Antibody substitutions against a mannitol-specific IIA protein

A loop valine that offers both its backbone and its side chain to a binder is the most distinctive residue of this site. It belongs to the target, the D-mannitol-specific IIA component (Fru family) of a bacterial phosphotransferase system. Every structure and every effect on binding described here is computed rather than measured.

The target sequence is: MTIFNAGNINLTTDANSVKDAIITVGKLLSDNGYVDVGYIDAMLKREGVISTYVGNGVAVPHGIAGSDGLIFKSGISLIRLPHGIKWSDDDEARIIIGIAGKDGTHMDILGKIAMVCSDEDNVEKLLNAESAEEIVKIFEEYEE

The starting antibody Fv is: VH: QVQLQESGPGLVKPSQTLSLTCSFSGFSLSDLDYGFGWIRQPSGKGLEWLAYIDFEDFTIYNPSLKSRLTISKDTSKNQVSLKITSVTAADTAVYFCARADKPASKYWGQGTLVTVSS VL: DIQMTQSTSSLSASVGDRVTITCRASQRISNRLAWYQQKPGKAVKLLIYYADRLESGVPSRFSGSGSGTDYTLTISSLQQEDFATYFCQQSTLFISTFGQGTKLEIK

Folding the sequences together gives this model.
């Protein structure tokens, strides 16, 4: 199953707050038919429980427990923020990855994102990528 | 008062499965947003992180040991468990469980020694 | 995989000394670094998180500093109870690694 789609990646958008970033990646998922628009509120609620910032400039917004019924198909959205935004007093995010995982697949998606993004060389490749297709390639070529 | 207590078999024979349990008091797994980890320390050596499970049941494992590890959570028993398959003498260590309240482990158990010996 | 290196495996000092323990990461870790104290027969104790944040109940003689790849734990005036092994830990995208440890021995 291919969960990385260049159509869900926007390298030319901006966000000025955590809320804006979550709404932006959620709208990409909703507009491209992955989720019902109500999933965006589920993502905002989930951030309020424990932040979805995971390190190395990466945040992984996803829906709160019980929101699976709002997901039509599994996939991710991604935005890149050239100057970053404060995710907390200690954390700055530059890569925001919205996750929709139907039937519990978001754990597998999150695991792959964690393995790829734990290597700062891969994060630098994501930050320097010139196209959405290049970003998809980085995730797809990491299989080990 | 938050306390964690590891429980394990003490002695395990090579090729068997090692099962460890972490029991909690002072909080309930059903009412919390925390993550839990397993860490081990061979005699005279440093700490080695093994596995993590969060409140959403997301799990992640030390990549070098991933195929042999299973972490699980039993909310009704207020326990987190670790299984390690196909053990060898290299798995002899003190095993710790810990609760992660932040990007750090605030509460640790006292550790339980597991010896792998025929 | 992020390697954490504590270049000093043991360190001898006297009560009252200022002690510095260092830890180096193989890549930048965005200050997601913790320091722990381990004593024989005791549970491991968190001292510092986010590189410089003192954990509740930890004496103020402990402090952390550093950024990027280089991090330091300082004990401003060593006490008898500080005789222990000290570990650094990084946590990036749920994946943790520990330094090898620095054993602090009292002269």
């Amino acid at each position: 199953m291919t969960i990385f789609n260049a159509g869900n990646i926007n390298l030319t958008t901006d966000a000025n707050s955590v809320k804006d970033a979550i709404i932006t990646v959620g709208k990409l998922l909703s507009d491209n038919g992955y989720v019902d628009v109500g999933y965006i509120d589920a993502m905002l609620k989930r951030e309020g429980v424990i932040s979805t910032y995971v390190g190395n400039g990466v945040a992984v917004p996803h829906g709160i427990a019980g929101s699976d019924g709002l997901i039509f198909k599994s996939g991710i959205s991604l935005i890149r923020l050239p100057h970053g935004i404060k995710w907390s007093d200690d954390d700055e995010a530059r890569i925001i990855i919205g996750i929709a995982g139907k039937d519990g697949t978001h754990m597998d998606i999150l695991g792959k994102i964690a393995m790829v993004c734990s290597d700062e060389d891969n994060v630098e490749k994501l930050l320097n990528a010139e196209s959405a297709e290049e970003i998809v390639k980085i995730f797809e070529e990491y299989e080990e | 008062q938050v306390q964690l207590q590891e429980s394990g078999p003490g002695l395990v024979k090579p090729s068997q499965t090692l099962s460890l349990t972490c029991s909690f008091s002072g909080f309930s797994l059903s009412d919390l947003d925390y993550g839990f980890g397993w860490i081990r320390q061979p005699s005279g050596k440093g700490l080695e992180w093994l596995a993590y499970i969060d409140f959403e049941d997301f799990t992640i494992y030390n990549p070098s040991l991933k195929s042999r590890l299973t972490i699980s959570k039993d909310t009704s028993k207020n326990q987190v468990s670790l299984k390690i398959t196909s053990v060898t003498a290299a798995d002899t260590a003190v095993y710790f469980c810990a609760r992660a309240d932040k990007p750090a482990s605030k509460y640790w158990g006292q550790g339980t020694l597991v010896t792998v010996s025929s | 995989d992020i390697q954490m290196t504590q270049s000093t495996s043991s360190l001898s000092a006297s009560v009252g000394d200022r002690v510095t323990i260092t830890c180096r990461a193989s890549q930048r870790i965005s200050n997601r670094l913790a320091w722990y104290q381990q004593k024989p027969g005791k549970a491991v104790k968190l001292l510092i998180y986010y590189a410089d944040r003192l954990e509740s109940g930890v004496p103020s003689r402990f402090s952390g500093s550093g950024s990027g790849t280089d991090y330091t734990l300082t004990i401003s005036s060593l006490q008898q109870e500080d005789f222990a092994t000290y570990f650094c830990q990084q946590s990036t995208l749920f994946i943790s690694t520990f330094g090898q440890g620095t054993k602090l021995e009292i002269k």

HC and LC mark the antibody's heavy and light chain residues, numbered sequentially along each chain.

At the start, HC Phe55 and HC Glu56 lie against target Arg46, and HC Phe58 covers a helical patch around target Leu110. LC Leu93 and LC Phe94 meet the loop valine, target Val54, while LC Arg53 and LC Arg32 form salt bridges with target Asp90 and Asp91, respectively. This is the initial working design, the best so far, on which each substitution is made and against which it is judged.

The first design changes HC Phe58 to Asn, in CDR-H2, and is a poorer predicted binder. The phenylalanine ring rests on target Met107, Leu110 and Gly111, where the glycine presumably leaves room for a close approach to the helix. With asparagine, the antibody cannot be placed reliably, so its new contacts are unknown. A short polar amide is probably a poor cover for this nonpolar patch, and the phenylalanine stays.

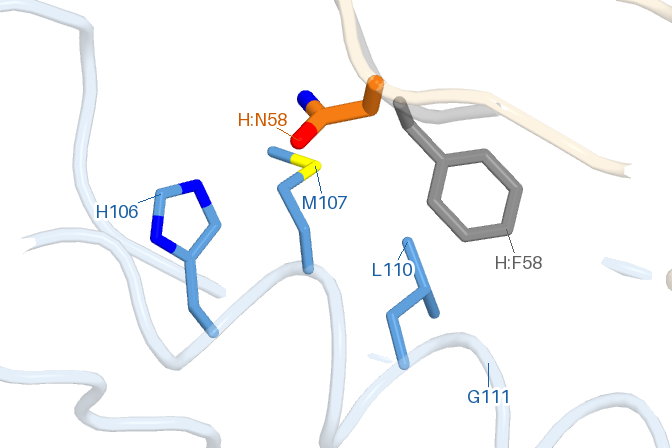
HC Phe58 to Asn is laid onto the earlier design's pose, with the old side chain gray, the new one orange, and target His106, Met107, Leu110 and Gly111 blue. Only one of the repeated predictions is pictured each time, with dashes for its possible hydrogen bonds; the text counts only contacts that most of the models share.

Changing LC Leu93 to Phe, in CDR-L3, gives a poorer predicted binder. The leucine makes a main-chain hydrogen bond with the backbone of target Val54 and fits between the target's loop (Val54, Gly55, Asn56) and helix (Ala114, Cys117, Ser118). No dependable pose emerges for the variant, but a rigid ring may suit this recess less well than a smaller aliphatic side chain. Leucine is retained.

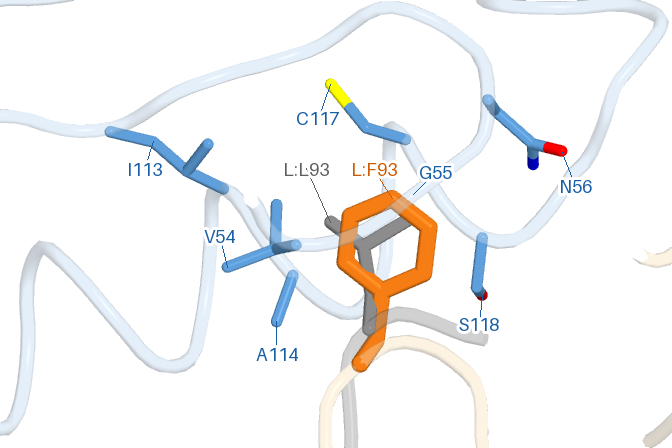
LC Leu93 to Phe is shown among target Val54, Gly55, Asn56, Ala114, Cys117 and Ser118.

With HC Asp33 to Met, in CDR-H1, the antibody is a poorer predicted binder. The aspartate lies against target Val49 and Ile50, hydrophobic neighbours that might seem to welcome methionine. The variant's placement is too uncertain to show why they do not, though the longer side chain may lack room. The substitution is dropped.

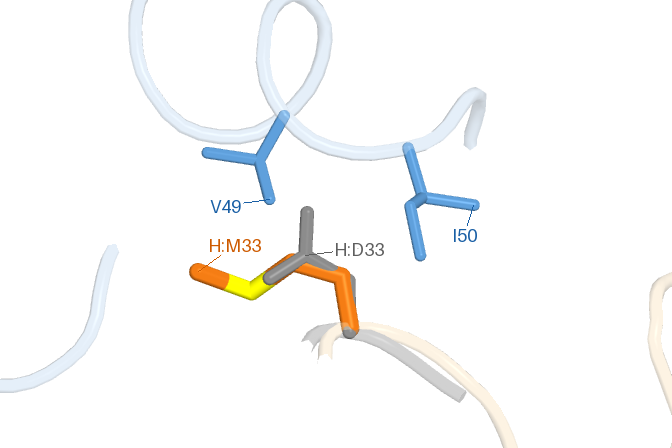
HC Asp33 to Met appears beside target Val49 and Ile50.

At the same position, HC Asp33 to Gly makes a better predicted binder. Glycine only grazes target Val49 and Ile50, but the adjacent HC Leu32 now settles onto that valine. Elsewhere, LC Arg28 loses its backbone hydrogen bond to target Glu120. The likely benefit is that a carboxylate leaves a nonpolar surface, where shedding water is costly, and makes space for a leucine to approach. This becomes the working design.

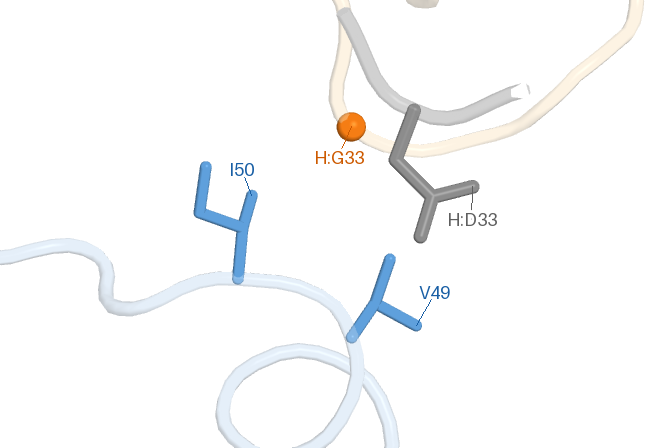
HC Asp33 to Gly appears beside target Val49 and Ile50.

In CDR-H3, HC Lys102 to Gly yields a better predicted binder. The lysine has no consistent contact with the target, and the glycine merely brushes target Ile50, so contacts do little to explain the gain. Removing a long, charged side chain may ease the fit near a hydrophobic surface, or glycine may relax the loop. The substitution is carried forward.

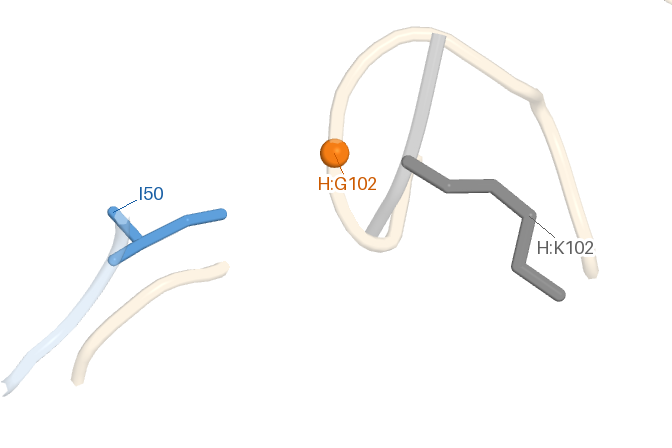
HC Lys102 to Gly is drawn with target Ile50.

The design with LC Asp52 to Ser, in CDR-L2, is a better predicted binder. The aspartate sits close to target Asp90, bringing negative charges together, whereas the neutral serine makes no lasting target contact. Relief of repulsion is the natural reading, since no new bond appears. Serine joins both glycines in the working design.

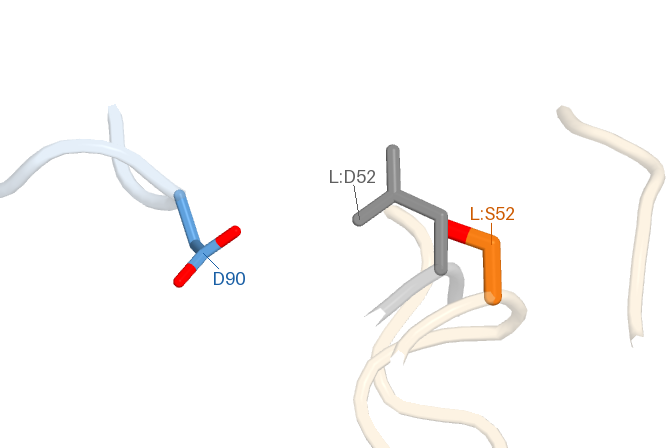
LC Asp52 to Ser is drawn with target Asp90.

Back in CDR-H2, HC Phe58 to Asp produces a far poorer predicted binder. The ring that covers target Met107, Leu110 and Gly111 is gone, and the complex has no trustworthy arrangement. Like asparagine, aspartate offers little nonpolar surface, and burying its charge would probably add a further cost. The working design keeps phenylalanine.

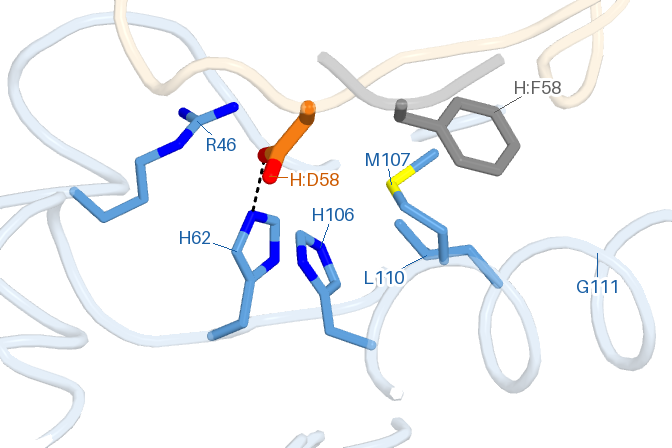
HC Phe58 to Asp is shown with target Arg46, His62, His106, Met107, Leu110 and Gly111.

LC Phe94 to Ser, in CDR-L3, leaves the antibody a much poorer predicted binder. The phenylalanine spans target Val54 and Leu110, linking the loop to the helical patch. The serine variant cannot be positioned with confidence, and its small hydroxyl side chain seems unlikely to fill that hydrophobic space. It is set aside.

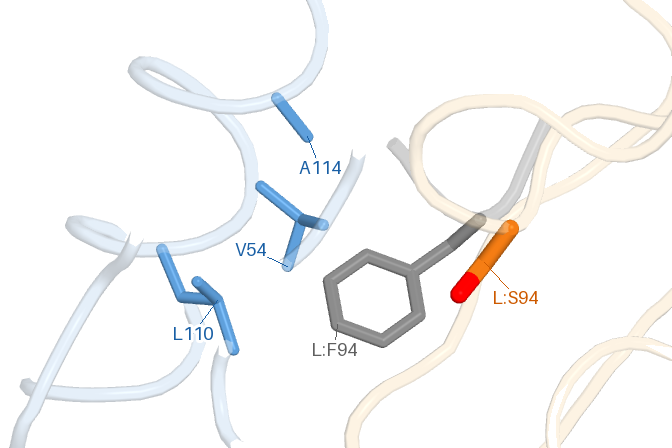
LC Phe94 to Ser is shown with target Val54, Leu110 and Ala114.

Made on the current working design, LC Leu93 to Phe is a far poorer predicted binder. Here the pose can be read: phenylalanine keeps the backbone hydrogen bond to target Val54 and the leucine's other contacts, and also reaches target Val58 and Ile113. However, HC Ile60 comes off target Met115, LC Arg32 off target Gly55, and LC Thr92 off target Asn56. The larger ring appears to gain its own contacts at the expense of the surrounding fit, and leucine remains.

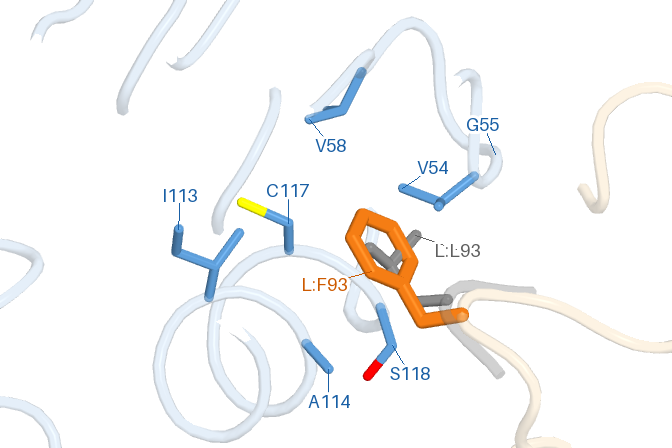
LC Leu93 to Phe is drawn among target Val54, Gly55, Val58, Ile113, Ala114, Cys117 and Ser118.

Pairing LC Phe94 to Thr with LC Ile95 to Val gives a much poorer predicted binder. In the working design, these CDR-L3 residues cover target Val54 and Leu110 with the ring and target Met115 with the isoleucine. Both replacements are smaller, and no reliable pose results. The earlier serine variant makes loss of the ring a reasonable suspect, but the two effects cannot be separated. Neither substitution is kept.

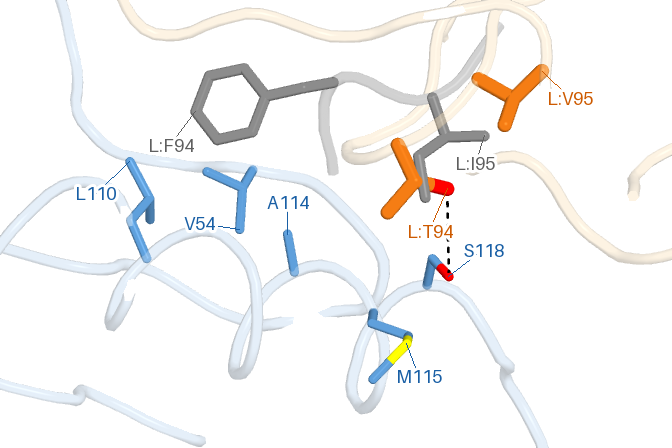
LC Phe94 to Thr and LC Ile95 to Val appear with target Val54, Leu110, Ala114, Met115 and Ser118.

Pairing HC Tyr61 to Gln, in CDR-H2, with LC Ser30 to Gly, in CDR-L1, gives a better predicted binder. The glutamine, like the tyrosine, only skims target Met115, and the glycine gives up the serine's faint contact with target Tyr53 and Asn56. The larger change is next door, where LC Asn31 now lies against target Asp90 and hydrogen bonds to its backbone and to target Asp91. LC Tyr50 meanwhile leaves target Asp90. Glycine may let CDR-L1 adjust, but neither substitution is tested alone, so neither can take the credit. Both enter the working design.

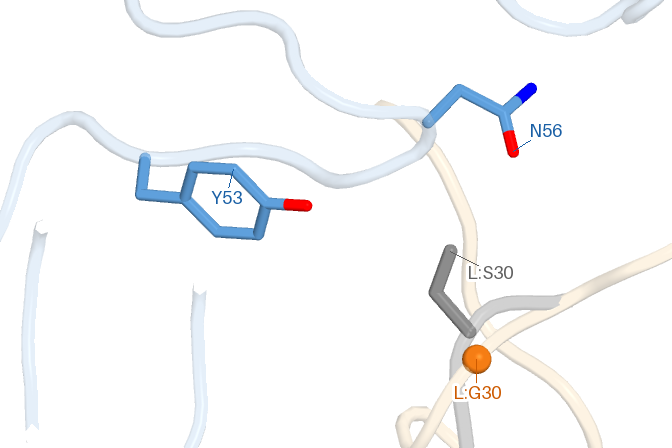
LC Ser30 to Gly is shown beside target Tyr53 and Asn56.

On this background, LC Leu93 to Phe makes a poorer predicted binder. The backbone hydrogen bond to target Val54 survives and the ring adds contact with target Val58, but LC Thr92 loses its hold on target Gly55 and Asn56. Extra bulk again seems to disturb the neighbouring packing, and the working design is unchanged.

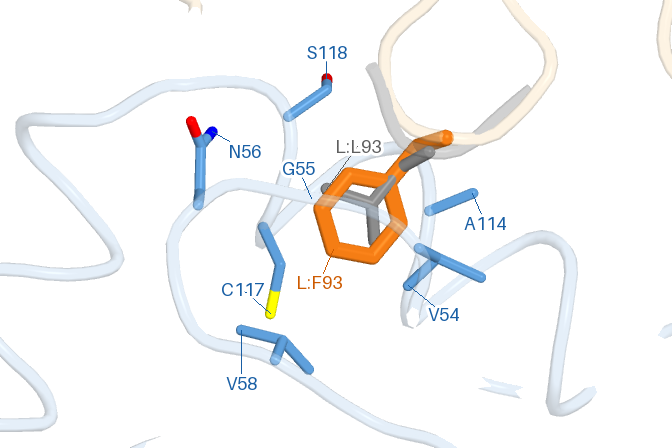
LC Leu93 to Phe appears among target Val54, Gly55, Asn56, Val58, Ala114, Cys117 and Ser118.

With LC Asn31 to Tyr, in CDR-L1, the design is about as good a predicted binder as before. Tyrosine still leans on target Asp90 but lacks the asparagine's hydrogen bonds to that residue's backbone and to target Asp91. Those bonds may be worth little in competition with water, or the ring's packing may compensate. Asparagine stays.

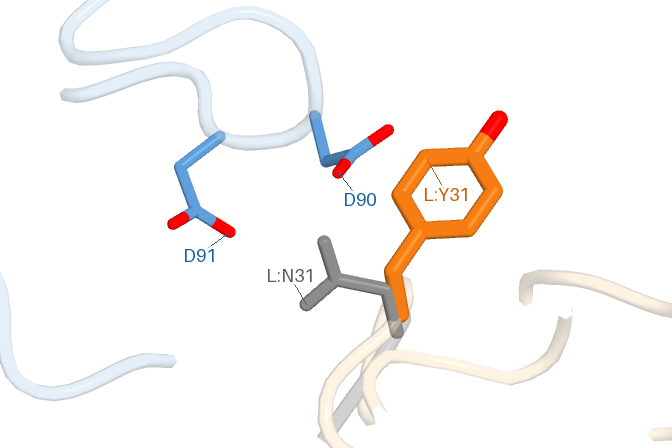
LC Asn31 to Tyr is drawn with target Asp90 and Asp91.

Together, HC Gly33 to Ile in CDR-H1 and LC Arg53 to Leu in CDR-L2 make a far poorer predicted binder. The isoleucine presses on target Ile50, but HC Leu32 loses target Val49. The leucine forfeits the arginine's salt bridge to target Asp90 and finds no steady partner, and LC Asn31 stops packing against that aspartate. Crowding at one site and lost charge pairing at the other are both plausible, in unknown shares. Neither substitution is adopted.

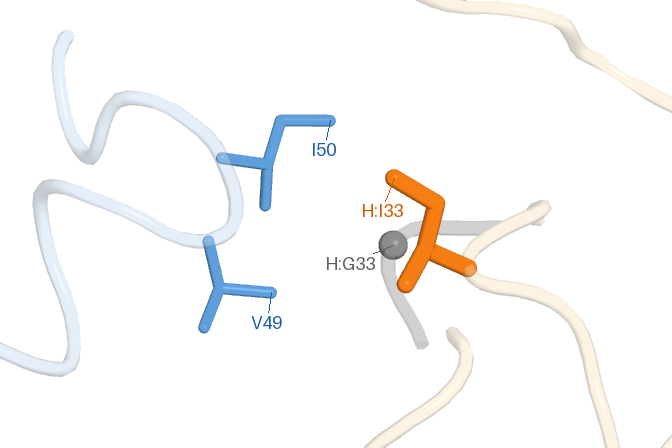
HC Gly33 to Ile is shown beside target Val49 and Ile50.

The best design overall carries HC Asp33 to Gly, HC Tyr61 to Gln, HC Lys102 to Gly, LC Ser30 to Gly and LC Asp52 to Ser. It is a far better predicted binder than the start, and its interface is modelled with confidence.

Its sequence is: VH: QVQLQESGPGLVKPSQTLSLTCSFSGFSLSDLGYGFGWIRQPSGKGLEWLAYIDFEDFTIQNPSLKSRLTISKDTSKNQVSLKITSVTAADTAVYFCARADGPASKYWGQGTLVTVSS VL: DIQMTQSTSSLSASVGDRVTITCRASQRIGNRLAWYQQKPGKAVKLLIYYASRLESGVPSRFSGSGSGTDYTLTISSLQQEDFATYFCQQSTLFISTFGQGTKLEIK

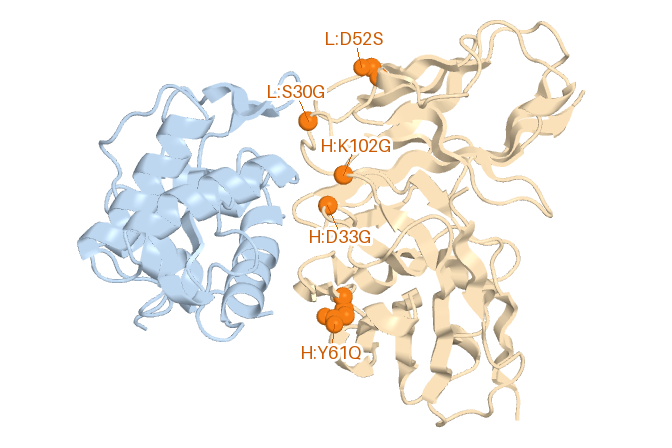
The whole final complex has the target in pale blue and the binder in pale orange, with side chains that differ from the start as orange spheres.

The predictions favor a hydrophobic core with phenylalanine at HC 58 over target Met107, Leu110 and Gly111, and phenylalanine at LC 94 across target Val54 and Leu110. At LC 93, whose backbone bonds to target Val54, they consistently prefer leucine to phenylalanine. HC Phe55 and HC Glu56 at target Arg46, and HC Ile60 and LC Ile95 at target Met115, support the modelled interface, though none is varied alone.

Around that core, the predictions favor small, uncharged residues: glycine at HC 33 and HC 102 near target Ile50, and serine at LC 52. The target's acidic edges are met by LC Arg53 at Asp90 and LC Arg28 at Glu120, while LC 31 tolerates asparagine or tyrosine. They argue against small polar replacements for the core rings, added bulk at LC 93 or HC 33, and a negative charge beside target Asp90.